Scientist: The target is a UspA domain-containing protein from Planococcaceae.

Target sequence: MSVQFKNILVGYDGSDWSKKALEAAVKLASEEPRSKINIVTAVPPVTLYYPAISSYETVSQESHAKAEEMLTEARELVGEPDLIGEVKMLEGNPPQQIIRYAENNETDLIIVGSRGLGNIKELFLGSTSHNVTQKAHCPVLIVK

Starting minibinder: DKSEFEIYIAAKPGASPEIRKKRKEALIKIIELFVDKKASKEYIEEAKKLIKNKDVIKFRFYLN

In silico complex, binder last:
Amino acid sequence: MSVQFKNILVGYDGSDWSKKALEAAVKLASEEPRSKINIVTAVPPVTLYYPAISSYETVSQESHAKAEEMLTEARELVGEPDLIGEVKMLEGNPPQQIIRYAENNETDLIIVGSRGLGNIKELFLGSTSHNVTQKAHCPVLIVK
Amino acid sequence: DKSEFEIYIAAKPGASPEIRKKRKEALIKIIELFVDKKASKEYIEEAKKLIKNKDVIKFRFYLN
């Protein structure tokens, strides 16, 4: 009867679905004393198989700039600094990184959009939300 | 307009009764926070049926 969500994790990619997921997290955290929202975005890894170091640096700088822009946007959407825990860019496969973060950071609830963070046509769930739902050790809230 | 929510409370096959109970309590808490006093009695009864009958539950509601 007294389930508490102390550590809420949101997967954010700037999509309308992930913005709704963040909105839901704010509602939950506002109702729960001492709750924190951790916000992560996952970007694809940059492969270093090509010898041109300048091409790698350019791709990496653009990926970091985009991720920083998304995370700045996410902070603004929360609006309440006291609700924000960690805001972090993860490199790798989105569902895998979300699940790993949740396991390593005592996550009580994962919130993700139904689409975004990896597209799937025709399914009511995107590949990220489907994989997170199947593999997470904690409850998962899907926001449409 | 209003956002729609679907809630999935994952449960691995063979989860213990204690884990299942804890996850069902989590679902009830989420429903209580998001399906506020504007929710009809019908929606609340549907949520209880889902909690009773499924380990993975979808419940649709609107955020004001």
């Amino acid at each position: 009867m007294s389930v508490q969500f102390k550590n809420i994790l949101v997967g954010y990619d700037g999509s309308d679905w992930s913005k709704k997921a963040l909105e839901a997290a704010v509602k939950l955290a506002s109702e729960e004393p001492r709750s924190k929202i951790n916000i992560v975005t996952a970007v694809p890894p940059v492969t270093l198989y090509y010898p041109a170091i300048s091409s790698y640096e350019t791709v990496s700088q653009e990926s970091h700039a985009k991720a920083e822009e998304m995370l700045t946007e996410a902070r603004e959407l929360v609006g309440e600094p006291d609700l924000i825990g960690e805001v972090k860019m993860l490199e790798g496969n989105p569902p895998q990184q979300i699940i790993r973060y949740a396991e390593n950071n005592e996550t009580d609830l994962i919130i993700v959009g139904s689409r975004g963070l990896g597209n799937i046509k025709e399914l009511f769930l995107g590949s990220t939300s489907h994989n997170v739902t199947q593999k997470a050790h904690c409850p998962v809230l899907i926001v449409k | 307009d209003k956002s729609e929510f679907e809630i999935y409370i994952a449960a691995k096959p063979g989860a213990s009764p204690e884990i299942r109970k804890k996850r069902k309590e989590a679902l009830i808490k989420i429903i209580e926070l998001f399906v506020d006093k504007k929710a009809s009695k019908e929606y609340i009864e549907e949520a209880k049926k889902l909690i009773k009958n499924k380990d993975v539950i979808k419940f649709r509601f609107y955020l004001n």

Colleague: All structures and outcomes here are computed, so experiments might show different effects on binding.

Scientist: The first round is S3T+L33I. Binder S3 grazes target K20, and helix residue L33 rests against target L28 and E31. What happens?

Colleague: The pair is predicted to be beneficial and becomes the incumbent. I33 keeps those contacts and adds target K27, while T3 only brushes target K20 and V143. Branched isoleucine may fit the target helix better, though neither substitution is isolated.

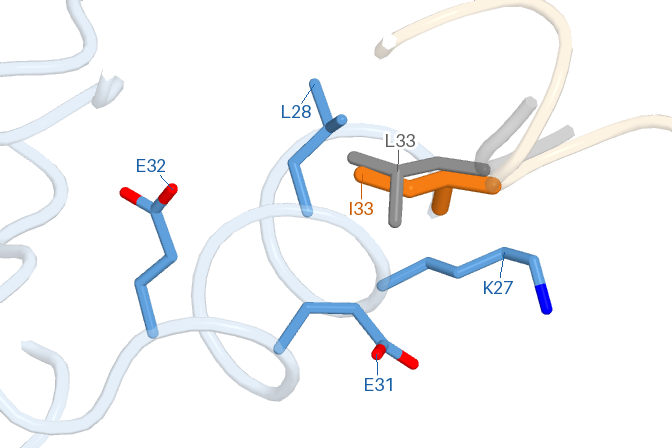
L33I near target K27, L28 and E31, with the old side chain gray, the new orange and target residues blue. In every panel, a dashed line is a polar contact in that particular model; the description keeps to bonds found in a majority of the models.

Scientist: What about E25Y+A26K? These helix residues touch target V3 and F5, respectively.

Colleague: The predicted effect is strongly negative. No reliable pose emerges; perhaps lysine is too long and charged for the space beside target F5.

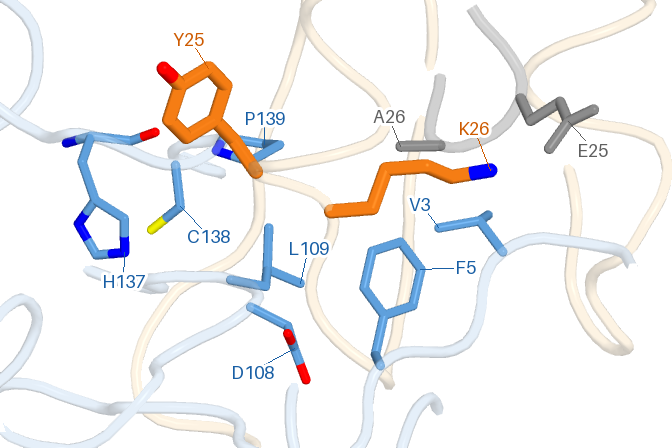
E25Y+A26K laid onto the earlier pose, near target V3, F5 and L109.

Scientist: And E6Q+F34N? On the binder's strand, E6 pairs with the backbone of target I142 and salt-bridges target K144. On its helix, F34 contacts target A24, K27, L28 and L141.

Colleague: This is expected to be a much weaker binder. Its placement is uncertain, but losing either the charge or the hydrophobic ring could contribute.

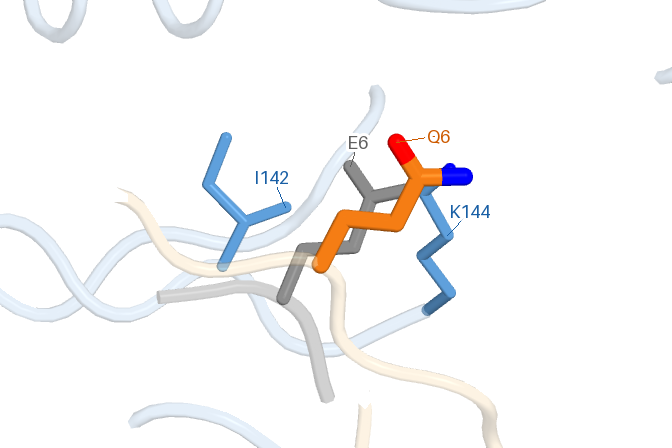
E6Q superimposed on the earlier pose, beside target I142 and K144.

Scientist: E6F+E25H changes that same salt-bridging E6, along with E25 against target V3. How does it fare?

Colleague: It is predicted to be deleterious. F6 keeps the backbone bond and touches target F124 and K144, while H25 still meets target V3. The added packing may not repay the lost salt bridge, and binder R23 also loses its hydrogen bond to target H137.

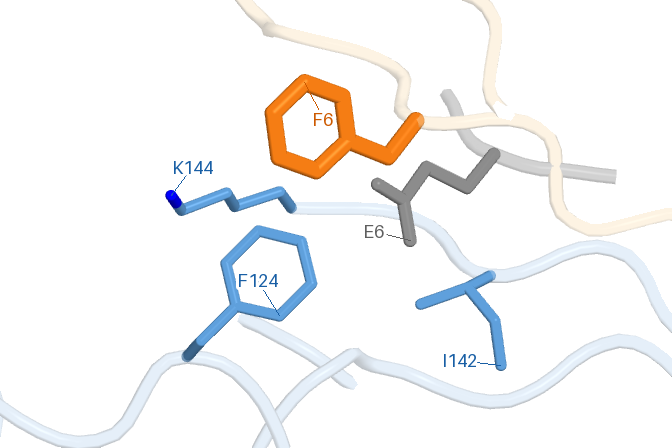
E6F with target F124, I142 and K144.

Scientist: What of E4R+F34Q? Binder E4 pairs with the backbone of target K144, and F34 covers the patch around target L28.

Colleague: Predicted binding is far weaker. There is no dependable pose, though a polar amide again replaces the ring at 34, a plausible cause.

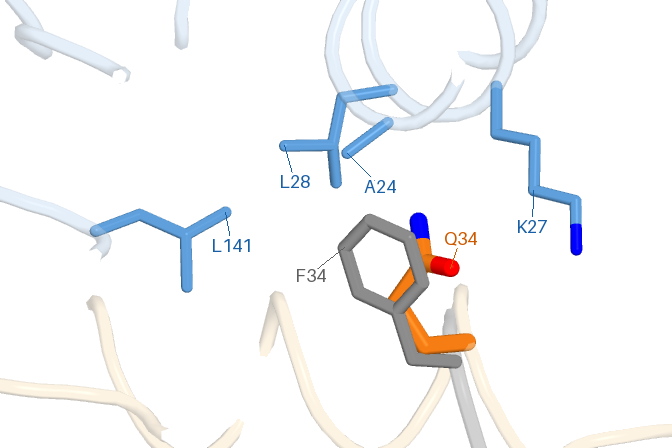
F34Q with target A24, K27, L28 and L141.

Scientist: And T3Y+I9L? Binder loop residue T3 skims target K20 and V143, while strand residue I9 skims target P139.

Colleague: The predicted effect is negative. Y3 hydrogen-bonds to target E23 and leans on target V143, and L9 remains marginal. Binder R23 loses its bond to target H137, but the contacts offer no clear explanation.

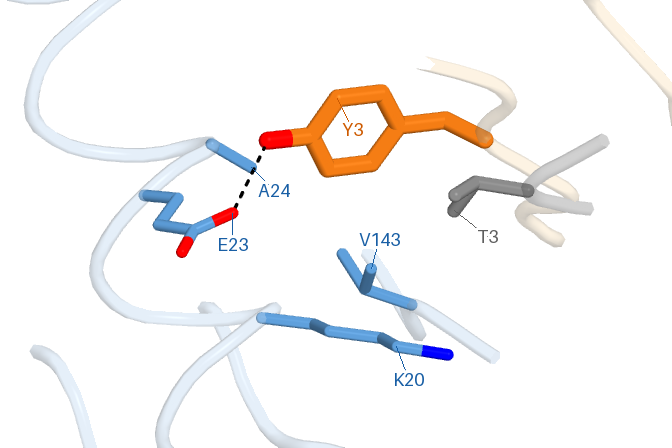
T3Y among target K20, E23 and V143.

Scientist: Next is E25D+K29R, in the helix. E25 touches target V3. K29 contacts target V3 and F5, bonds to the former's backbone and salt-bridges target E32.

Colleague: This is expected to be a stronger binder, and both substitutions join the incumbent. D25 has no persistent contact, while R29 retains target F5 and the salt bridge. Binder I7 and I9 gain packing against target L141 and P139, so the strand may seat better, through either substitution or both.

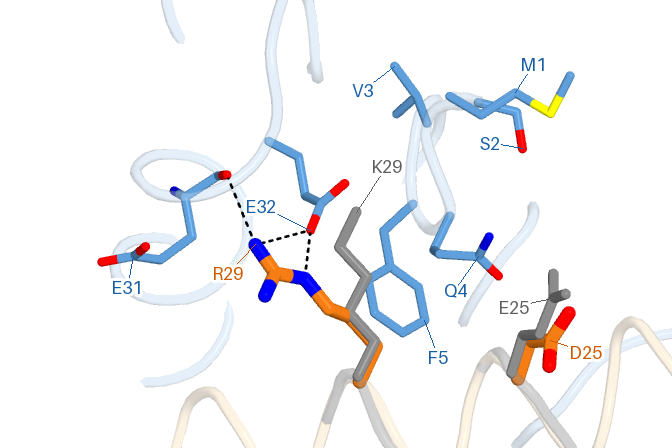
E25D+K29R near target V3, F5 and E32.

Scientist: How about Y8S+A10P in the strand? Y8 lies against target T133 and I142 and pairs with the backbone of target V140. A10 has no stable partner.

Colleague: Together they are predicted to be deleterious. S8 keeps the backbone bond but loses the ring's packing, and P10 meets target C138 and P139. Binder I7 and R23 also lose contacts, suggesting a looser fit.

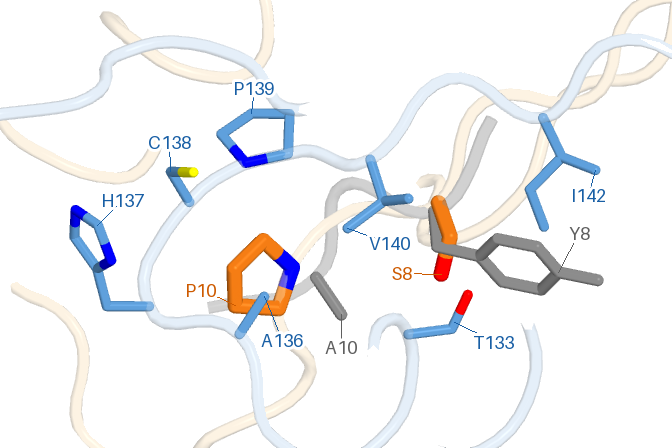
Y8S+A10P near target T133, P139, V140 and I142.

Scientist: And Y8S alone, replacing that ring against target T133 and I142?

Colleague: A weaker binder is expected. S8 merely grazes target V140. Proline is therefore unnecessary for a decline, and the tyrosine probably helps hold the strand down.

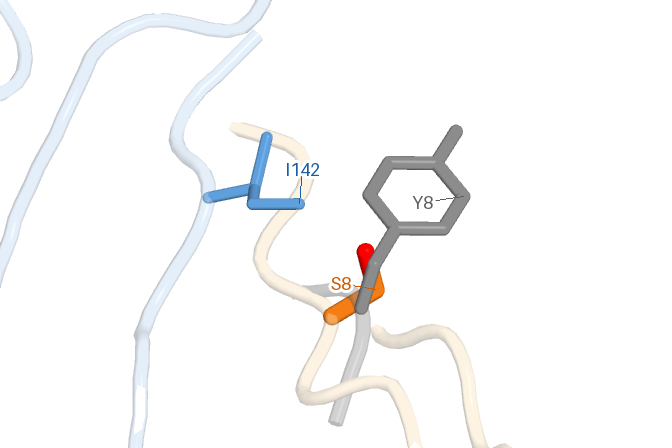
Y8S beside target I142, with the old binder laid onto the new pose.

Scientist: What does F34E do, where the ring meets target A24, K27, L28 and L141?

Colleague: Its predicted effect is large and negative. No convincing pose remains. This isolates position 34: a carboxylate probably suits this mostly nonpolar patch poorly, even with target K27 nearby.

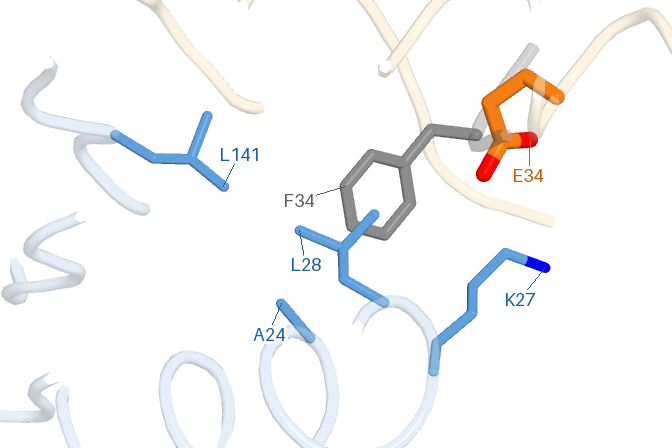
F34E facing target A24, K27, L28 and L141.

Scientist: And its neighbor, I33D? The isoleucine sits against target K27, L28 and E31.

Colleague: That is predicted to be strongly deleterious. The pose is unresolved, but aspartate offers less nonpolar surface and might repel target E31 and E32.

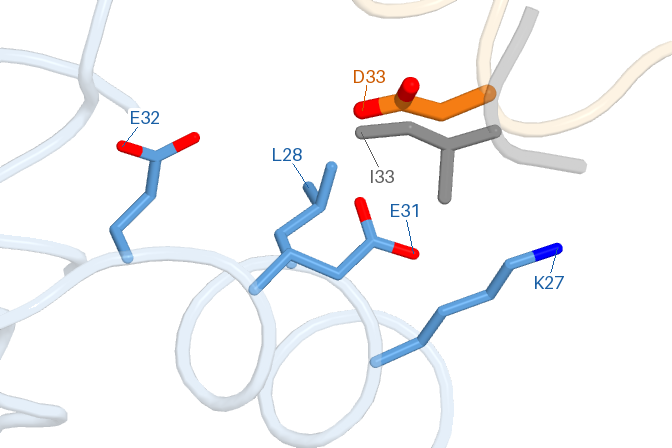
I33D beside target K27, L28, E31 and E32.

Scientist: What about Y8S+I30T? Y8 contacts target T133 and I142, and helix residue I30 contacts target F5 and L109.

Colleague: Expect a much weaker binder. S8 retains only its backbone bond to target V140, and T30 scarcely reaches target F5 and L141. Both strand and helix seem to lose packing.

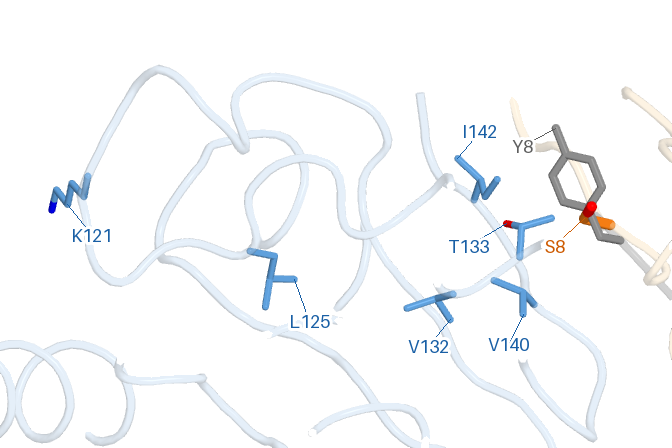
Y8S with target T133, V140 and I142.

Scientist: And E4M+F34Q? Binder E4 pairs with target K144, while F34 lies on the patch around target A24 and L28.

Colleague: The predicted effect is again strongly negative, with no trustworthy pose. Methionine's share is unknown, but every polar replacement of F34 accompanies a large decline, pointing to the missing ring.

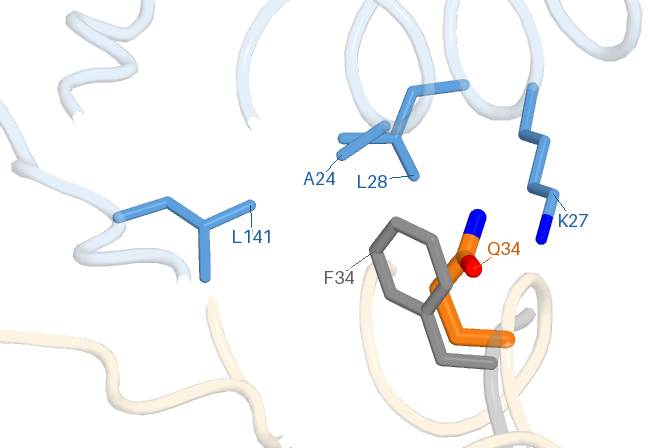
F34Q near target A24, K27, L28 and L141.

Scientist: What does I30T do by itself, at the contact with target F5 and L109?

Colleague: It is predicted to be highly deleterious even with Y8 present. T30 only brushes target F5 and L141, and binder F34 loses target L141. Threonine is branched like isoleucine, but probably too small and polar here.

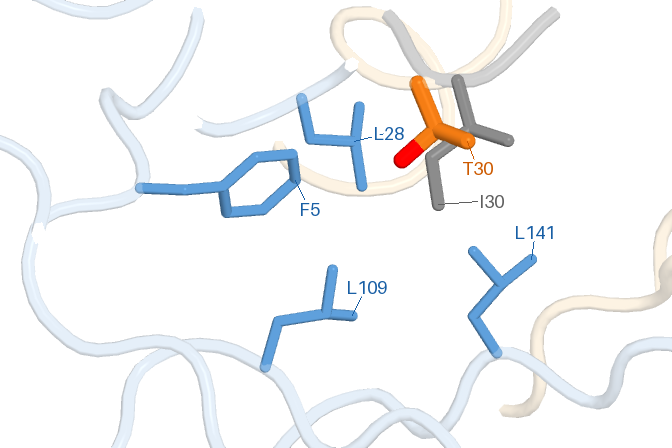
I30T among target F5, L28, L109 and L141.

Scientist: How about A26I? This helix alanine touches target F5.

Colleague: It is predicted to be beneficial and enters the incumbent. I26 reaches target F5, L109 and P139, plausibly filling nonpolar space that lysine would suit poorly. The pose also shifts: binder E6, Y8 and A10 now form backbone bonds with target K144, I142 and V140, respectively, while binder E4 releases target K144.

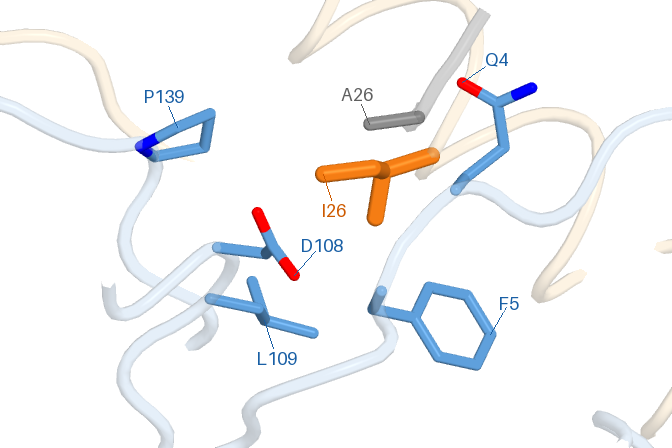
A26I beside target F5, L109 and P139.

Scientist: And A10V+K12R? Binder A10 touches target T133 and pairs with target V140. Loop residue K12 contacts target Q134 and K135 and hydrogen-bonds to target H137.

Colleague: A far weaker binder is expected. V10 and R12 make only glancing contacts around target A136, and the newly formed strand pairing disappears. Valine may crowd the strand, or arginine may unsettle the loop; their effects cannot be separated.

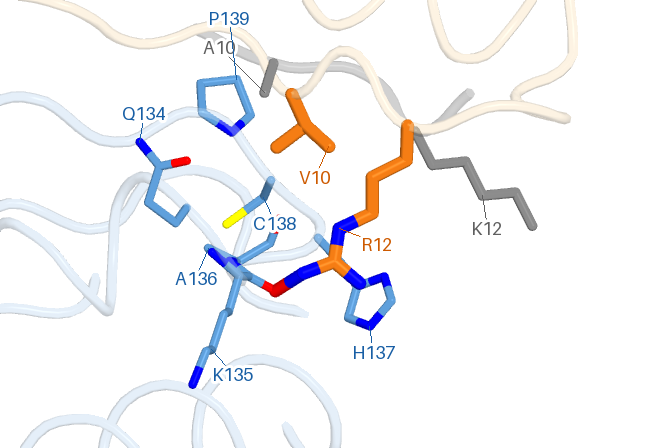
A10V+K12R near target Q134, K135, A136 and C138, with the old binder laid onto the new pose.

Scientist: Which design comes out best overall?

Colleague: The one carrying S3T+E25D+A26I+K29R+L33I. It has a confidently modelled interface and is expected to be a much stronger binder than the start.

Final sequence: DKTEFEIYIAAKPGASPEIRKKRKDILIRIIEIFVDKKASKEYIEEAKKLIKNKDVIKFRFYLN

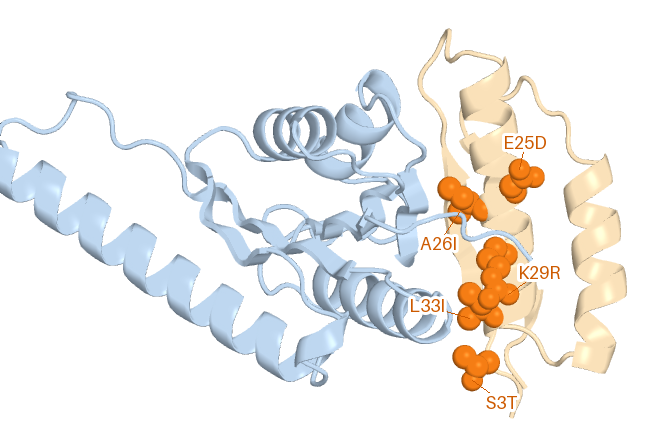
The final complex, with the target pale blue, the binder pale orange and side chains changed from the start as orange spheres.

Scientist: So what does this target want from a binder?

Colleague: The predictions favor a hydrophobic helix face, with isoleucines at binder positions 26, 30 and 33 and phenylalanine at 34, covering target F5, A24, L28, L109, P139 and L141. At its edge, positively charged binder K22 and R29 meet target D108 and E32.

They also favor a strand paired along target V140 to K144, keeping glutamate at binder position 6, tyrosine at 8 and a small alanine at 10, followed by lysine at 12. They disfavor polar or charged replacements at 30, 33 and 34, trimming 8 to serine, and enlarging 10 and 12 together. Extra aromatic contacts at the rim bring no predicted gain in the combinations tried.